# Side-chain replacements in a minibinder against a bifunctional diguanylate cyclase/phosphodiesterase

The target was a bifunctional diguanylate cyclase/phosphodiesterase from an uncultured Lamprocystis species, or possibly one domain of it.

Target sequence: MCWLIALLVRLRTERAQAQEQLVYDATHDALTGLPNRVALSTRMASDLTGKRIALTFKVFFQPIVALADRRAVGMEALIRWQQPQQGWLPPADFIPVAEETGLIIPIGAWVLEHTARQIQEWKLEGRWRPGFYVSVNLSGHQLLDGELLAQIDSVIARCGLLAGELRLELTETAVITNIDAASSVLPALRERHIPLYMDDFGTGYSSLGYSVTCARVQMLP

Starting minibinder sequence: MRLVREREDDRRTLIFENEKNGRERVFELTAEIVRRDGRLHVRISLVIRVEGKNEPLEFINYIPVEDREEALELMDEIVDNYERLFLSLA

Folding the sequences together gives this model.
Amino acid sequence: MCWLIALLVRLRTERAQAQEQLVYDATHDALTGLPNRVALSTRMASDLTGKRIALTFKVFFQPIVALADRRAVGMEALIRWQQPQQGWLPPADFIPVAEETGLIIPIGAWVLEHTARQIQEWKLEGRWRPGFYVSVNLSGHQLLDGELLAQIDSVIARCGLLAGELRLELTETAVITNIDAASSVLPALRERHIPLYMDDFGTGYSSLGYSVTCARVQMLP
Amino acid sequence: MRLVREREDDRRTLIFENEKNGRERVFELTAEIVRRDGRLHVRISLVIRVEGKNEPLEFINYIPVEDREEALELMDEIVDNYERLFLSLA
């Protein structure tokens, strides 16, 4: 009697372990052990649902300092995504998947809203200087989003943003490969007094302050 | 599609023209050695014109360099990188 029960328990355990291994093999890279693209995109879509965004995504702000005198002139908004076993993932680890799946659109919208609210909070707390700005990285996919300008108008109005307080950065690849959209959207952003910069323009050999005369330092939330 | 590359002593020019969605597009990259604030720089300019759009897009950057040899190497590499990027646009 005990032997048969022990055997049945063992067989059920081995079946469950085999099923877990099959799921793991289907969702992880065999060489690195990291989640594959399917696993990342599935989790990302779930985390963007409802109230989970604020639980699993965070915007960190990194000081931007002028090289001439090392004074802080602004902040860069950096999105992080929390994974159960890996902690906070940097953009490089998940943004490409977000772009391919279209999830970059709701992520970008959330970053813009959160950043604008943070500027407003700093102003109310007396921690904001005239001329200070926060820079947000914009995906080329967001240039193709027909709702981008309306969203920007909404956050400007609701958060009371002044000229130059929100700054957008695009990569040269994002501009060049989406030039028709860029030719319409970029002038419209200028009319809204949102400075736009090409983040990596001509900087393949320099990480120090080109065109902005600033260096970025390690930041804490 | 047209790609033109010009080289002068202190300047490089790359002009790329193509068509997409019935619109002609012209990209003009210029890299040039200049002196700014007493230091050598490479001035990089990218001007993009799209048929049917009223304003060109213009981007300008200044990259400080130590000497002329560094400037020439940087300019050549910038042009090579942009040539590859433009050709990828087919």

All structures and binding outcomes described here were computed rather than measured.

## 1. Positions 27, 48, 57 and 64

In the candidate with F to T at position 27, I to R at 48, L to M at 57 and P to R at 64, the predicted interaction was greatly weakened relative to the starting design, the first incumbent. Binder F27, I48 and L57 had covered a largely nonpolar target surface including I176, I179 and L186. Polar threonine and charged arginine probably suited it poorly, but no reliable pose emerged to show this.

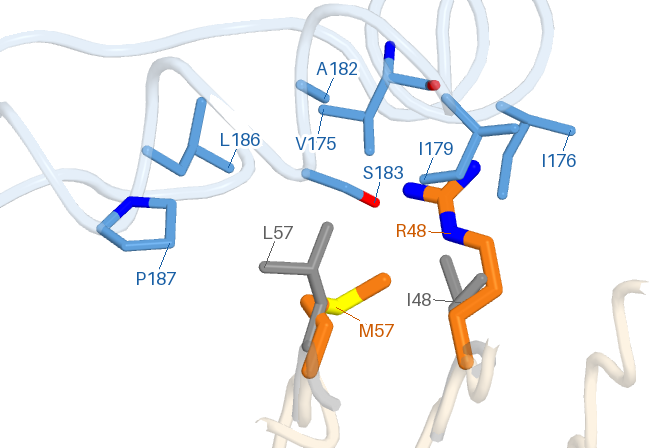
L to M at 57 and I to R at 48, overlaid on the earlier pose near target I176, I179 and L186, with old side chains gray, new ones orange and target residues blue. Each close-up shows one of several predicted models, with close polar atoms joined by dashes; the text goes by what most predictions agree on, which may be fewer bonds.

## 2. Position 46

The mutant with L to Y at position 46 was expected to bind less avidly than the incumbent. Binder L46 had rested against target F201, where a larger ring bearing a hydroxyl may not have fitted. The new complex was too uncertain to interpret.

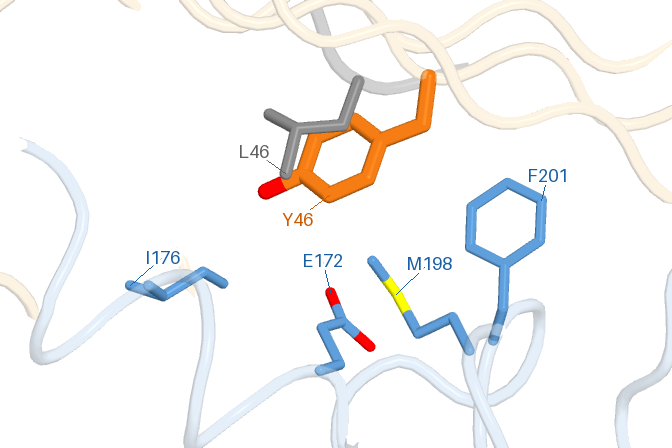
L to Y at 46, with target E172, I176, M198 and F201.

## 3. Position 82

Owing to Y to H at position 82, the modelled interaction was greatly reinforced, and this candidate became the incumbent. On the binder's helix, histidine kept tyrosine's hydrogen bond and packing with target E172 but gave up contact with F201. A smaller polar ring may have sat more comfortably beside the carboxylate, although the contacts did not explain so large a gain.

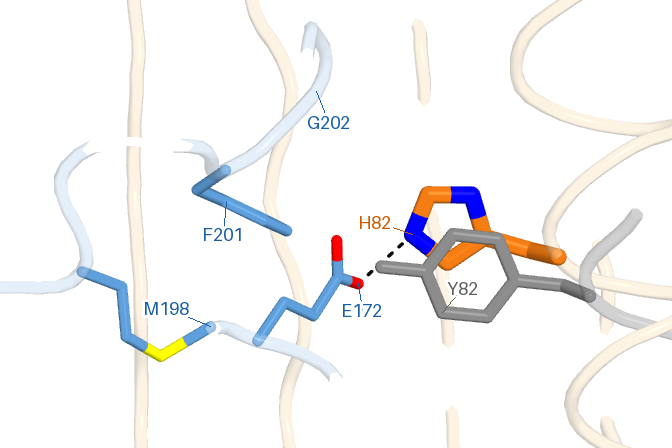
Y to H at 82, with target E172, M198, F201 and G202.

## 4. Positions 53, 54, 67 and 81

In the candidate with K to A at position 53, N to P at 54, D to S at 67 and N to W at 81, the predicted interaction was strengthened, and all four were carried forward. The broad ring of binder W81 retained contact with target Y205 and also reached E172. In a binder loop, P54 newly met target P187, while A53 stayed against target S183 without lysine's hydrogen bond to S184. Binder S67 made no lasting contact, and R25 exchanged packing against target I179 for a salt bridge with D180. Added packing plausibly helped, but no replacement could be credited alone.

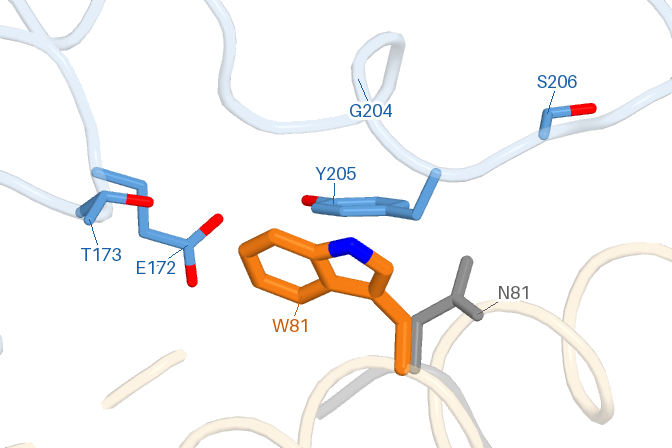
N to W at 81, with target E172, T173, Y205 and S206.

## 5. Position 7

The mutant with R to K at position 7 was expected to bind much as the incumbent did, and was not adopted. Neither basic side chain engaged the target, and the loss elsewhere of a hydrogen bond from binder E70 to target Y210 had no evident cost.

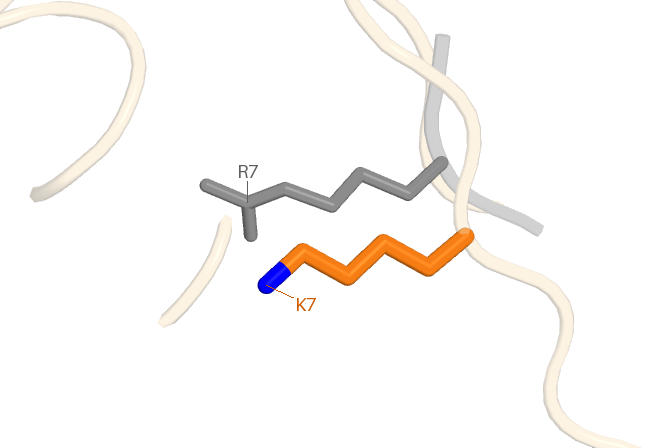
R to K at 7, with no target residue near enough to draw.

## 6. Positions 23, 59, 77 and 89

With R to Q at position 23, F to L at 59, E to T at 77 and L to F at 89, the computed interaction was severely undermined. Binder L59 still met target M198, F201 and V217 but no longer reached V175. Binder T77 lost glutamate's hydrogen bonds to target S206 and S207, binder F89 lost target T177, and position 23 stayed marginal. An underfilled hydrophobic site and missing polar bonds may both have contributed.

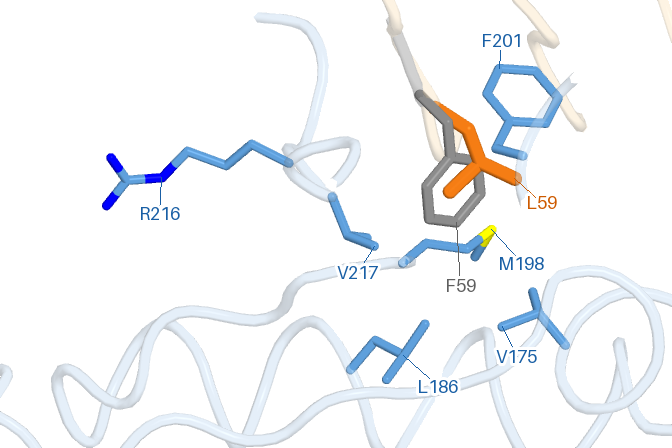
F to L at 59, with target V175, M198, F201 and V217.

## 7. Positions 23, 50, 63 and 64

In the candidate with R to K at position 23, V to E at 50, I to H at 63 and P to A at 64, the predicted interaction was much weakened. Binder V50 had lain against target S183, whereas glutamate brought a presumably repulsive charge near target D180, whose salt bridge with binder R25 disappeared. Binder H63 only grazed target F201, losing isoleucine's packing against G202 and Y210. Positions 23 and 64 lost only faint contacts.

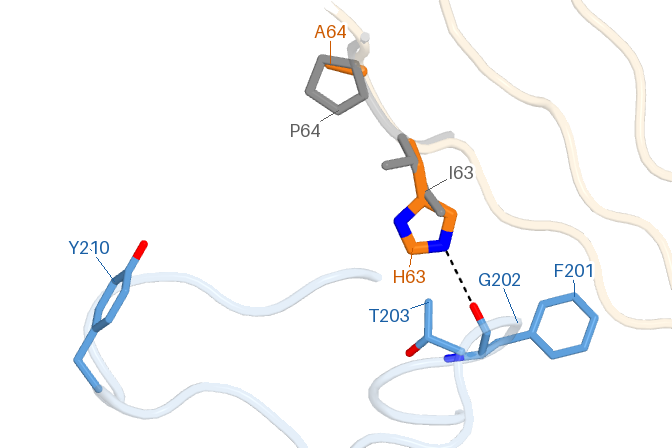
I to H at 63 and P to A at 64, with target F201, G202, T203 and Y210.

## 8. Position 60

The mutant with I to V at position 60 was expected to bind about as well as the incumbent, which was retained. Binder I60 had merely skimmed the target around F201 and Q218, and valine still brushed F201, suggesting that the extra carbon mattered little.

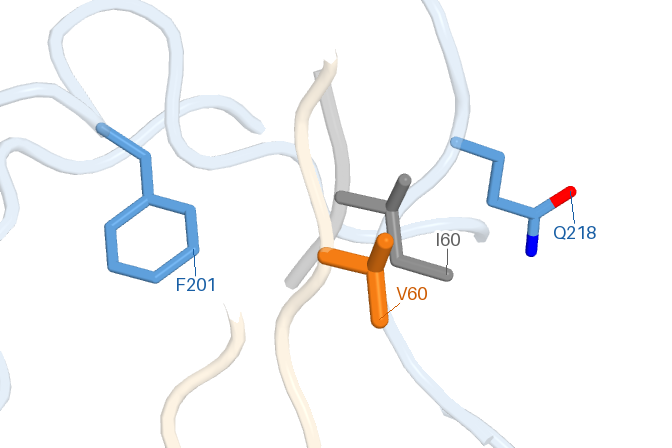
I to V at 60, with target F201 and Q218.

## 9. Positions 55, 60, 67 and 81

Through E to P at position 55, I to T at 60, S to D at 67 and W to N at 81, the modelled interaction was undermined. Binder P55 remained against target P187 but lost glutamate's salt bridge with R190 and contact with M219. The restored binder N81 met target Y205 without reaching E172. These losses seemed likelier causes than the changes at 60 and 67, which had little or no target contact.

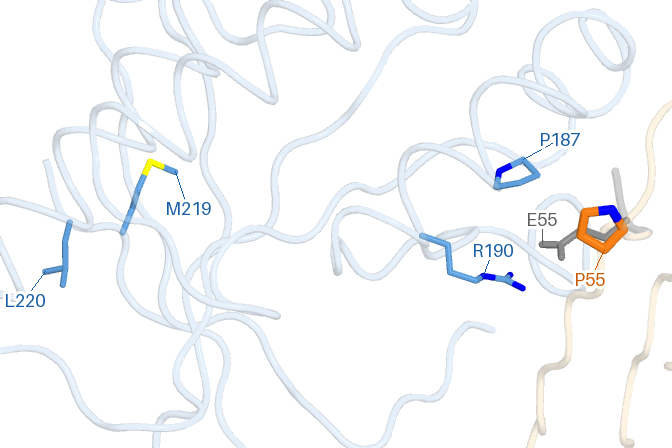
E to P at 55, with target P187, R190, M219 and L220.

## 10. Positions 23, 25, 50 and 58

In the candidate with R to E at position 23, R to L at 25, V to Q at 50 and E to R at 58, the predicted interaction was sharply weakened. Binder L25 leaned on target I179 in place of the salt bridge to D180, and binder E23 made no stable contact. Binder Q50 gained hydrogen bonds to target D180 and S183, while binder R58 kept the backbone bond to target Q218. Removing positive charge near D180 may have outweighed the gains.

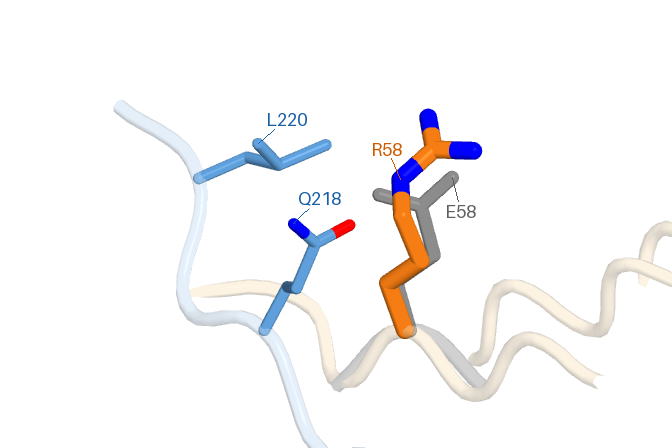
E to R at 58, with target Q218 and L220.

## 11. Position 90

The mutant with A to D at position 90 was predicted to bind much like the incumbent and was set aside. The binder's terminal residue had no persistent target contact in either form, which probably explained its tolerance of charge.

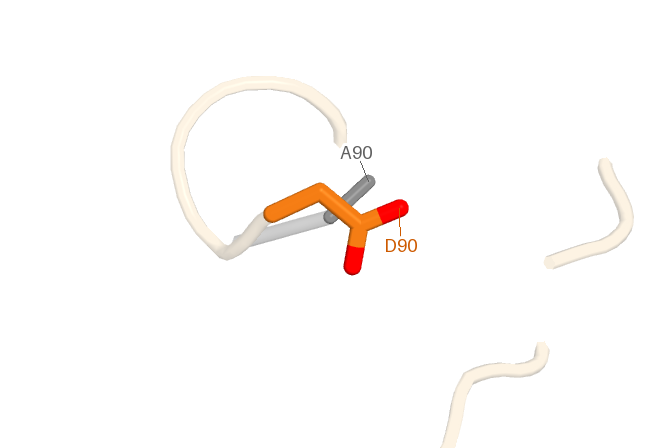
A to D at 90, with no target residue near enough to draw.

## 12. Position 75

After M to A at position 75, the computed interaction was essentially undisturbed, and the incumbent stood. Neither side chain at this helical position engaged the target. Elsewhere, binder L57 gained contact with target S183, while binder I63 and V65 lost theirs with target Y210.

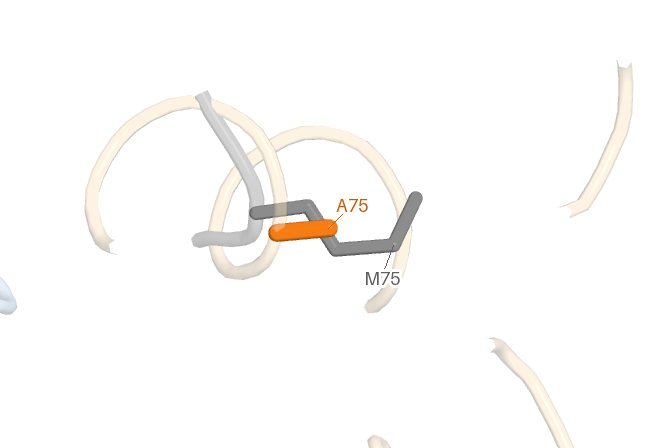
M to A at 75, with no target residue within drawing range.

## 13. Positions 25, 27, 63 and 70

In the candidate with R to F at position 25, F to W at 27, I to Q at 63 and E to Q at 70, the predicted interaction was greatly weakened. The pose shifted, with binder F25 and W27 against target I179 and the tryptophan also reaching I176. Binder R23 took over the salt bridge to target D180, but binder Q63 and Q70 no longer held target Y210. The new aromatic bulk or the polar residue at 63 may have displaced the binder.

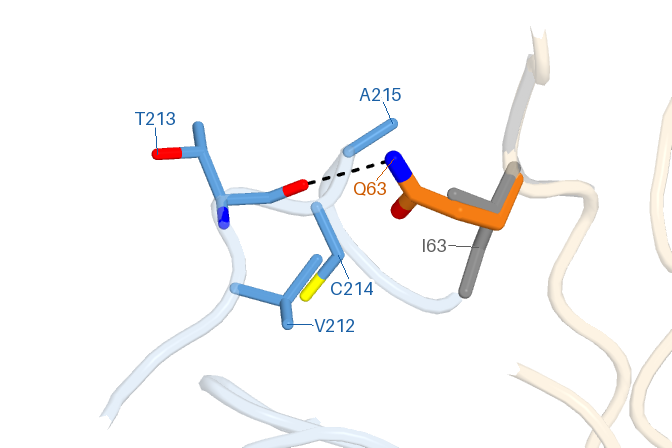
I to Q at 63, with the old binder overlaid on the new pose beside target V212, T213, C214 and A215.

## 14. Position 58

The mutant with E to F at position 58 was expected to bind about as avidly as the incumbent and was not kept. The hydrogen bond to target Q218 and contact with L220 persisted, and the ring added packing against Q218. Because that bond joined two backbones, side-chain identity probably mattered little.

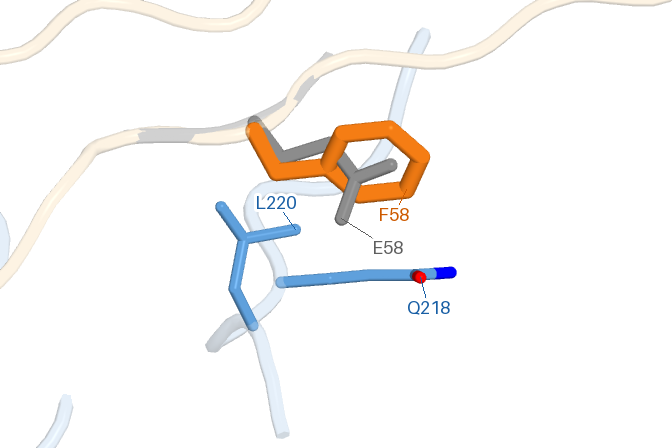
E to F at 58, with target Q218 and L220.

## 15. Position 65

With V to I at position 65, the modelled interaction was largely undisturbed, and the incumbent remained. Binder I65 lost valine's contact with target Y210, and binder E70 also released that tyrosine, suggesting that these contacts were dispensable.

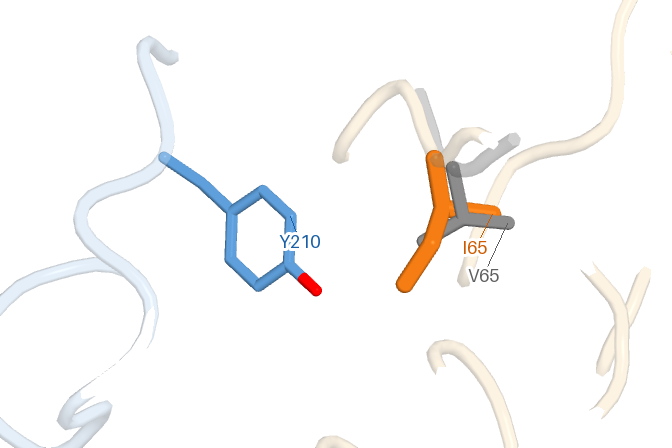
V to I at 65, with target Y210.

## The best design and what the predictions favored

Candidate 4 was the best design, with far better predicted binding than the start. It carried Y to H at position 82 together with K to A at 53, N to P at 54, D to S at 67 and N to W at 81.

Final sequence: MRLVREREDDRRTLIFENEKNGRERVFELTAEIVRRDGRLHVRISLVIRVEGAPEPLEFINYIPVESREEALELMDEIVDWHERLFLSLA

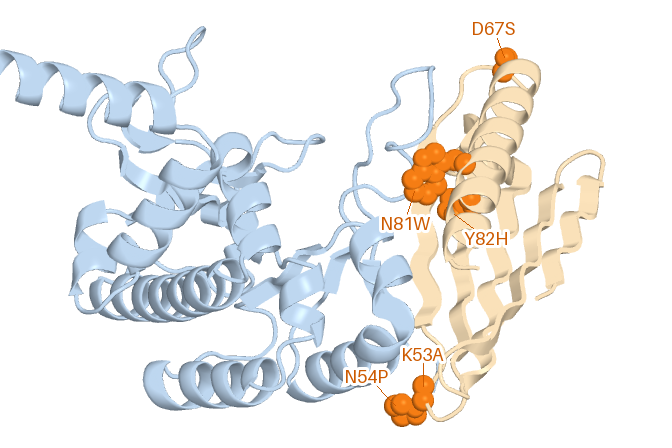
The final complex, with the target pale blue, the binder pale orange and side chains that differ from the start as orange spheres.

The predictions favored a nonpolar sheet face, with binder F27, I44, L46, I48, L57 and F59 covering target V175, I176, I179, L186, M198 and F201, and binder I63 against target G202 and Y210. On the binder's helix they preferred histidine to tyrosine at 82, beside target E172, the only gain traced to a single replacement. The added packing of binder W81 and P54 was supported only as part of a group.

Around this core, the favored design paired binder R25 with target D180, binder E55 with target R190, and binder E77 with target S206 and S207. Position 58 bonded through its backbone and, like 7, 60, 65, 75 and 90, tolerated the single replacement tried.

The predictions argued directly against tyrosine at 46. With less certainty, because the replacements came in groups, they also argued against polar residues at 27, 48 and 63, smaller side chains at 59 and 77, acidic residues near target D180, and removal of the charges at binder positions 25 and 55.